Interviewer: The target is a DUF4352 domain-containing protein from Helcococcus kunzii: MSGEYLGNRIDFNLKLKNLTRGEKGKKKTLESNQFNEFDKNEEALIFDVDYKLVKYEPEDDRPYLVSDSDFKYFKSDFSEYRSNNYLSIDNNLHAKVYEGGETTGKVGLVIPKDDNGYLVYKDSLWFKIK

The starting nanobody, numbered sequentially along its chain, is: QVQLVESGGGLVQAGGSLRLSCAASGASISDLDMTWFRQAPGKEREFVAAVQWSDGSTTYLPSVKGRFTISRDNAKNTVYLQMSSLKPEDTAVYYCGGLADVDSESDDLESYWGQGTQVTVSS

Predicted complex (target, then binder):
């Protein structure tokens, strides 16, 4: 897969695993932090990420930040959903990697109930959610 | 192994038309939400159009709505993007994507992407 970060081309492998949503997903986030909050029409989407940085040649040799904040939820009408609630979860995806490096972590998003939309990474990779 | 191969890109003058094709192998497009995205130099990749496998419903980026049409031919396992009334701001690499439904019992999510085809619209 290819993209661009701060004017540099980036090639990476991204794998999403163990996707859980709804009340089961909400329970997982509450087990990680009992103070996570949801509005009444909200639920949770939680999943694991495997990431490998294949090619990244920045001018200043800085590492690439792989972060759960790069994931967004888009509704079935292709509009972004933004919750006022932020999740705190154990082992969240957040790591600096150099070319050839790998990392794993969890991502949790607050999403609307009763919508089968899309998970989006870096505004470019889209995955359909049911 | 699933492969998506885009074709039909090229140089076209403003106001012109172009049809992009995305040929799939290794999976049936009738099981995928098929999408087109584009990326212009110095910009993030952006959604252009999609067609859902389940009911054939289509969605478009507002700036291309009415000018672009996504369609599919299940017999040829191919998705198309018909572009008309092209503008210089439509210049980009166009990527075809196939989005599989997540099975609630699956441990993996699957999305498939092509290598892209260049579209250049001159004024």
């Amino acid at each position: 897969m290819s993209g661009e970060y701060l004017g540099n081309r980036i090639d990476f492998n991204l794998k999403l695993k163990n996707l859980t949503r709804g009340e089961k997903g909400k329970k997982k986030t509450l087990e990680s932090n009992q103070f996570n909050e949801f509005d009444k029409n909200e639920e949770a989407l939680i999943f694991d990420v495997d990431y490998k940085l294949v090619k990244y040649e920045p001018e200043d040799d800085r590492p690439y930040l792989v972060s759960d904040s790069d994931f967004k939820y888009f509704k079935s009408d292709f509009s972004e959903y933004r919750s006022n609630n932020y999740l705190s979860i154990d082992n969240n995806l957040h790591a600096k990697v150099y070319e050839g490096g790998e990392t794993t972590g969890k991502v949790g998003l607050v999403i609307p109930k009763d919508d089968n939309g899309y998970l989006v990474y870096k505004d470019s990779l889209w995955f359909k959610i049911k | 192994q699933v492969q998506l191969v885009e074709s039909g890109g090229g140089l076209v003058q403003a106001g012109g038309s172009l049809r992009l094709s995305c040929a799939a192998s290794g999976a049936s497009i009738s099981d995928l939400d098929m999408t087109w995205f584009r990326q212009a130099p110095g910009k993030e990749r952006e959604f252009v159009a999609a067609v859902q496998w389940s009911d054939g419903s289509t969605t478009y980026l507002p700036s291309v709505k009415g000018r672009f049409t996504i369609s599919r031919d299940n017999a040829k396992n191919t998705v198309y993007l018909q572009m008309s009334s092209l503008k210089p701001e439509d210049t980009a690499v166009y990527y075809c994507g196939g989005l599989a439904d997540v099975d609630s019992e699956s441990d993996d999510l699957e999305s498939y992407w092509g290598q892209g085809t260049q579209v250049t619209v001159s004024s």

Designer: All the structures and changes in binding here come from computation, not measurement.

Interviewer: Is binding impaired by L99D with V102T, in the binder's CDR3?

Designer: Yes, it's predicted to weaken. Both edits make greasy side chains more polar, but neither design settles into a reliable pose, so contacts can't explain it. The start remains the parent, our running best.

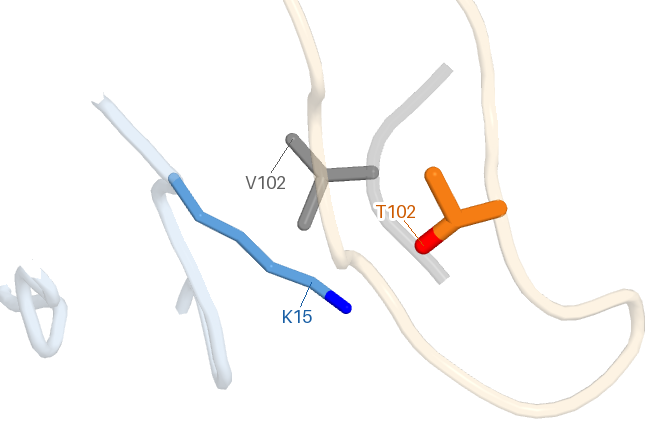
V102T near target K15, with the old binder laid onto the new pose, the old side chain gray, the new orange and target residues blue. Dashes in these pictures mark polar contacts in a single prediction; the discussion ignores those that don't recur across predictions.

Interviewer: Should S104Y with S106N, also in CDR3, bind worse than the parent?

Designer: No, it should bind better, and it becomes the parent. A defined pose emerges, with Y104 lying against target L19, R21 and K130 and hydrogen bonding to the K130 backbone. N106 makes no lasting contact, so the larger aromatic surface is the likelier cause, though neither edit is tested alone.

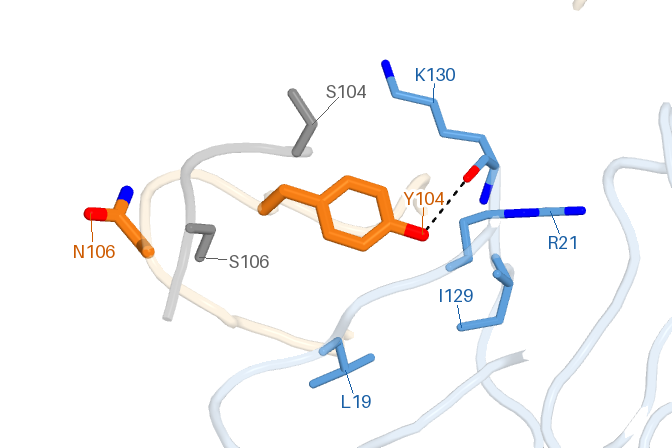
S104Y and S106N with target L19, R21, I129 and K130.

Interviewer: Suppose I introduce L99R and Y104F. What happens to binding?

Designer: Predicted binding falls sharply, and the pose becomes uncertain. The parent's L99 rests on target Y118 and W126, an aromatic patch that may tolerate a charge poorly. F104 also lacks tyrosine's hydroxyl, so either edit could be responsible.

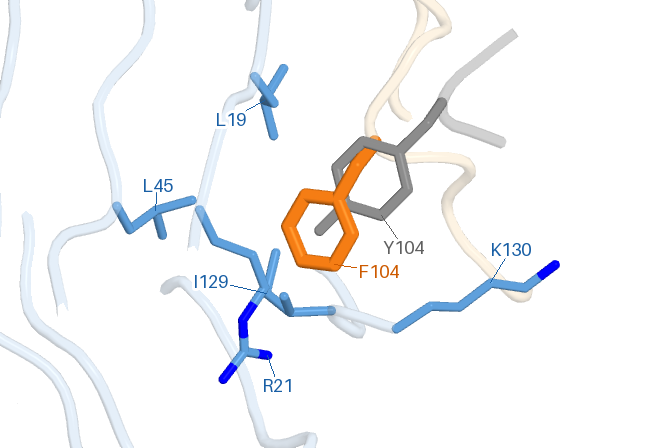
Y104F with target L19, R21, L45, I129 and K130.

Interviewer: If we swap in S111P, does the binder hold on any differently?

Designer: Yes, it's expected to hold far less well, with no dependable pose. S111, in CDR3, hydrogen bonds to the backbone of target W126. Proline lacks both a hydroxyl and an amide hydrogen, and its ring may force an unsuitable backbone shape.

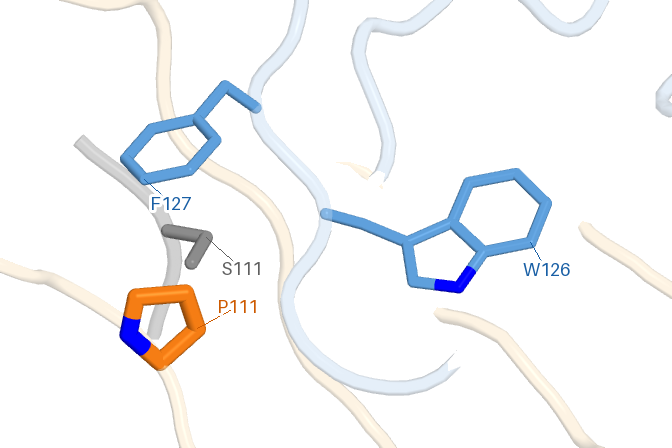
S111P with target W126 and F127.

Interviewer: Do D33E and L109H impair binding?

Designer: Yes, in the prediction, and the pose is unresolved. In CDR1, D33 hydrogen bonds to target Y118 and forms a salt bridge with K128, while CDR3's L109 touches target L16, L19 and F127. Glutamate may overreach, or histidine may be too polar for that patch.

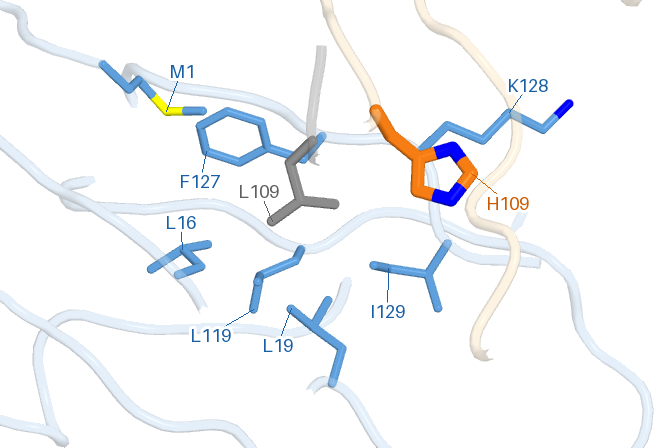
L109H, laid onto the earlier design's pose, with target L16, L19 and F127.

Interviewer: Should A100V with S111F bind worse than the parent?

Designer: Yes, it should be far worse, and no clear pose remains. CDR3's A100 only grazes target K128, while S111 bonds to the W126 backbone. Added bulk at either position might push the loop off that strand.

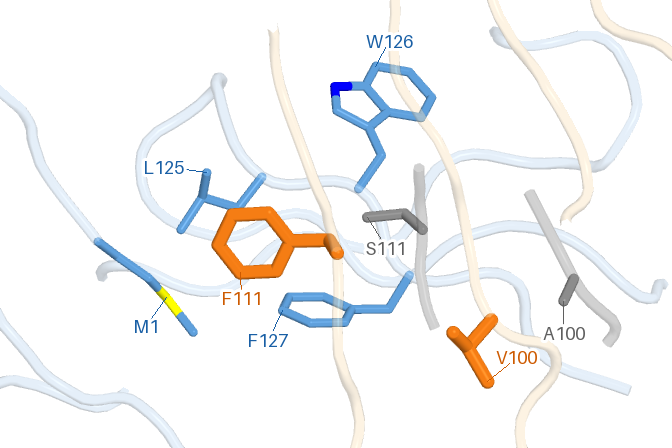
S111F and A100V with target L125, W126 and F127.

Interviewer: What happens with A50L, in CDR2?

Designer: Predicted binding stays put, so we keep the parent. Leucine meets target F78, as alanine does. Binder R45 and W113 gain contacts with target S124 and L125, but binder D33, T35 and T59 lose theirs with Y118, F78 and D77, respectively. The changes appear to cancel.

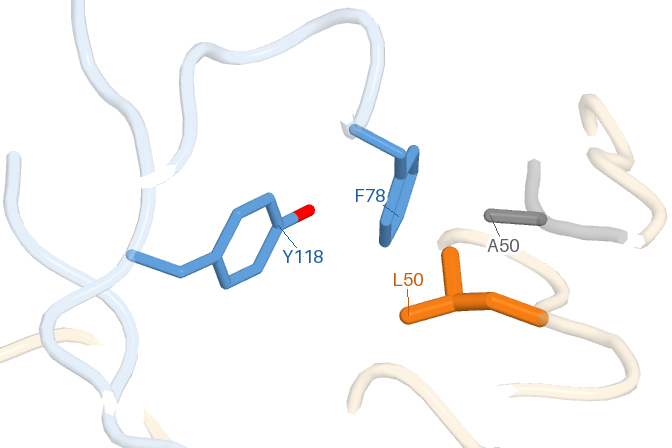
A50L with target F78 and Y118.

Interviewer: Does L99I change the binder's hold?

Designer: Yes, the modelled hold improves, and this becomes the parent. Isoleucine keeps target Y118 and W126 and adds F127 and K128. The pose shifts, giving binder A100 a backbone hydrogen bond with K128 and bringing V102 against target L19. Binder E44 escapes the like charge of target D123, although D101 loses its salt bridge to K128. Isoleucine favors extended backbones, which may help CDR3 pair with the target's strand.

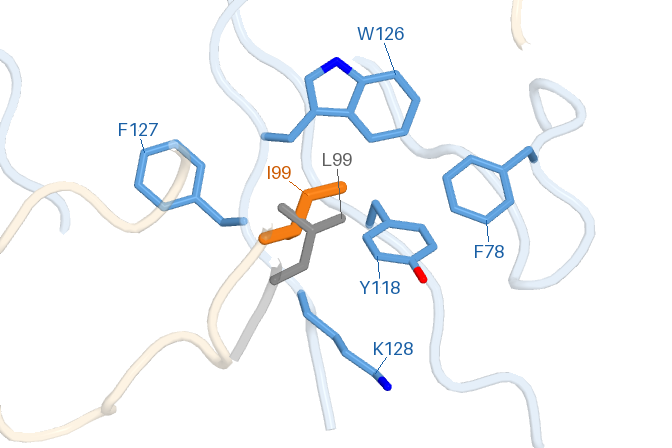
L99I with target F78, Y118, W126, F127 and K128.

Interviewer: Is binding impaired by S54D with V102I?

Designer: Not at all; it's predicted to strengthen, and we carry both forward. In CDR2, D54 brushes target K128, where serine has no stable contact. Like valine, I102 sits against target L19, F127 and I129 and bonds backbone to backbone with K128. Complementary charge or fuller hydrophobic packing could each contribute.

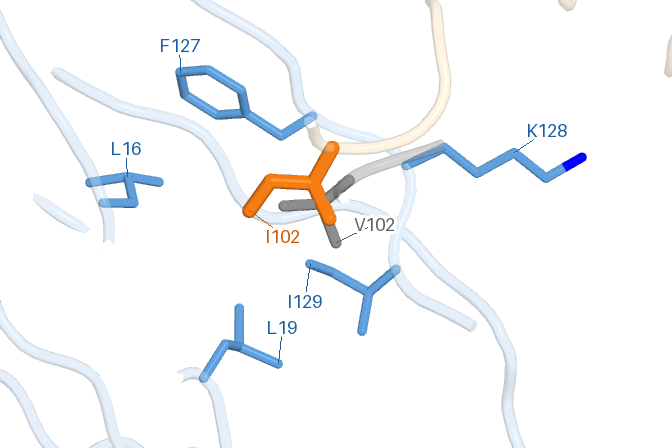
V102I with target L16, L19, F127, K128 and I129.

Interviewer: Should I99V with L109F bind worse than the parent?

Designer: Yes, it's expected to be much worse. V99 keeps the same target partners, F109 trades target M1 for F127, and binder T59 gains F78. Valine may fill its space less well, but the contacts don't account for such a drop.

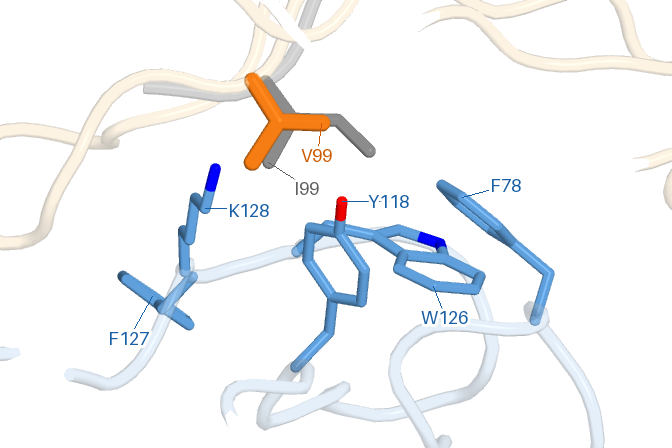
I99V with target F78, Y118, W126, F127 and K128.

Interviewer: Say I introduce T35F and S111N. What happens?

Designer: Computed binding drops steeply, leaving no trustworthy pose. In the parent, CDR1's T35 touches target F78, and S111 both contacts and hydrogen bonds to W126. Phenylalanine may crowd F78, though asparagine could share the blame.

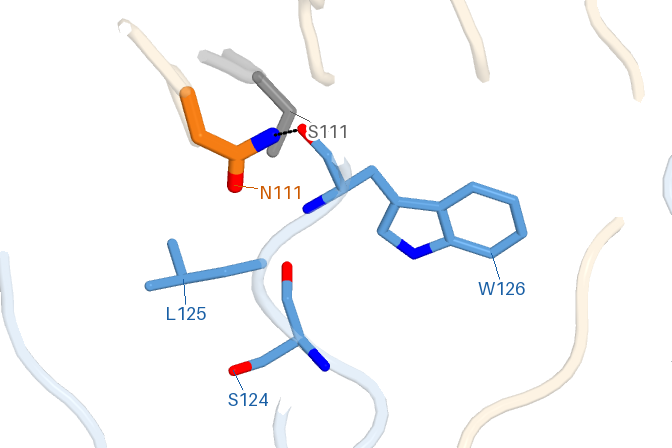
S111N with target S124, L125 and W126.

Interviewer: With D101R and L109R, does the binder hold on differently?

Designer: Yes, its predicted grip weakens. D101 has a salt bridge to target K130, whereas R101 only skims K128 and K130, plausibly repelled by those lysines. R109 gives up target M1 and scarcely reaches F127. Binder F37 and I99 pick up target F78 as T35 loses it.

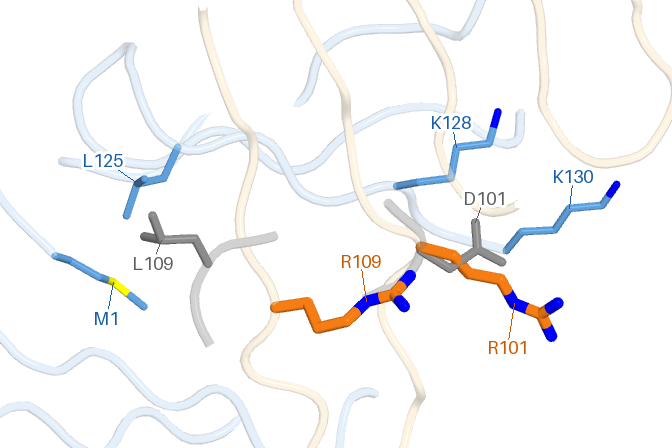
D101R and L109R with target M1, L125, K128 and K130.

Interviewer: Is binding impaired by I99V with D101I?

Designer: Yes, severely in the prediction, and the pose is no longer reliable. The pair shortens the side chain against target Y118, W126 and F127 and removes the charge pairing with K130. Valine at 99 now features in two large losses, though never alone.

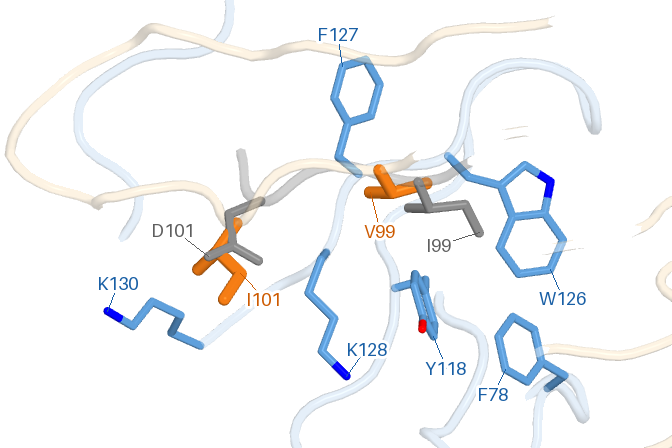
I99V and D101I with target Y118, W126, F127, K128 and K130.

Interviewer: Should E110D with S111R, in CDR3, bind worse than the parent?

Designer: No, it should bind better, and it's the new parent. R111 lies against target W126 without serine's backbone hydrogen bond; arginine often sits well on aromatic rings. D110 drops glutamate's faint contacts with W126 and F127. Binder D54 gains a salt bridge to target K128 and I99 reaches F78, while Y104 leaves L19 and W113 leaves W126. The credit can't be split between the edits.

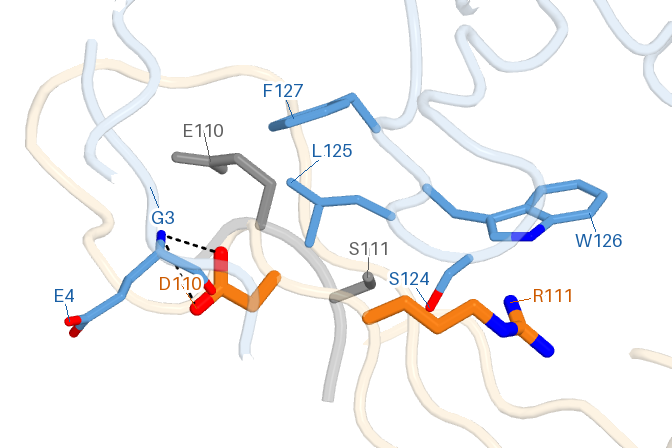
S111R and E110D with target G3, E4, W126 and F127.

Interviewer: What happens if I introduce D110R and R111S?

Designer: Predicted binding decreases. S111 regains its bond to the target W126 backbone, and R110 just brushes that residue. Binder F37 and W113 gain contacts with F78 and W126, but I102 loses target L16. Restoring the hydrogen bond isn't enough, and the arginine's placement may matter.

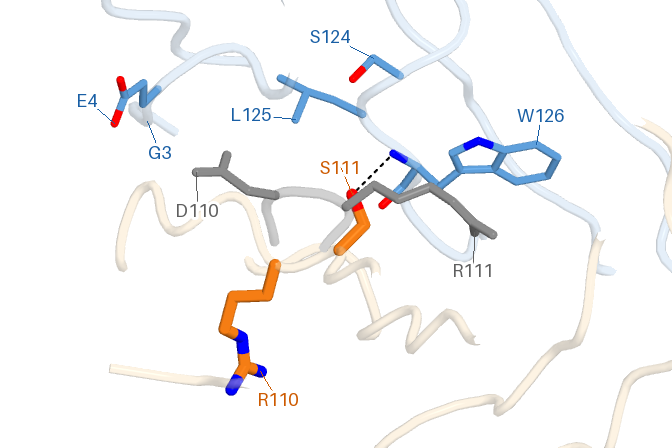
R111S and D110R with target G3, E4, L125 and W126.

Interviewer: If we swap in T35N and D107S, is the hold any different?

Designer: Yes, it's computed to be far weaker, without a convincing pose. The parent's T35 contacts target F78, while CDR3's D107 hardly meets target S2. Both replacements at 35 accompany large losses, suggesting threonine fits well there, but neither comes alone.

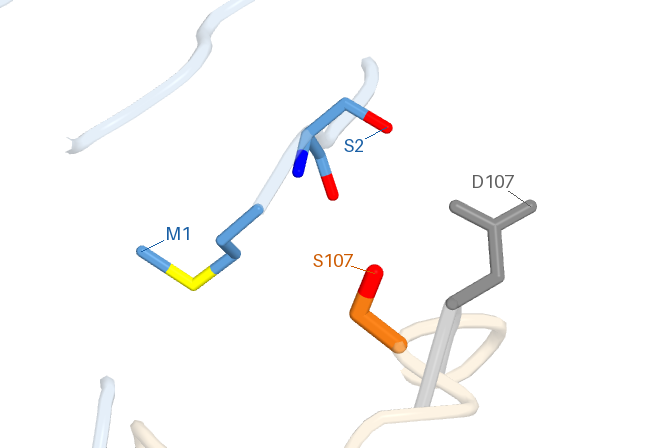
D107S, laid onto the earlier design's pose, with target M1 and S2.

Interviewer: Which design is best overall?

Designer: The one carrying S54D, L99I, V102I, S104Y, S106N, E110D and S111R. It's predicted to bind far better than the start, with moderate confidence in its interface.

Its sequence is: QVQLVESGGGLVQAGGSLRLSCAASGASISDLDMTWFRQAPGKEREFVAAVQWDDGSTTYLPSVKGRFTISRDNAKNTVYLQMSSLKPEDTAVYYCGGIADIDYENDDLDRYWGQGTQVTVSS

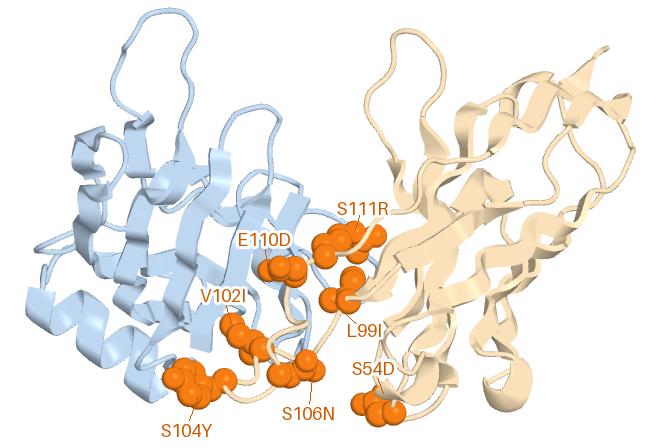
The whole final complex, with the target pale blue, the binder pale orange and side chains that differ from the start as orange spheres.

Interviewer: What does this target want from a binder?

Designer: The predictions favor a CDR3 running along the target's W126 to K128 strand, with binder A100 and I102 making backbone hydrogen bonds to K128. Isoleucine at 99 has the clearest support, nestling among target F78, Y118, W126 and F127. Binder I102 supplies hydrophobic cover for L16, L19, F127 and I129.

Around that core, they favor acidic side chains at binder 33 and 54 for target K128, with D33 also bonding to Y118. Binder R111 and framework F37 meet W126, while T35, F47, A50 and T59 surround target F78. Y104 arrives with the first defined pose but isn't among the final design's main contacts.

Avoid proline at binder 111. On the weaker evidence of paired edits, also avoid charge or valine at 99, and replacing T35, D101 or L109.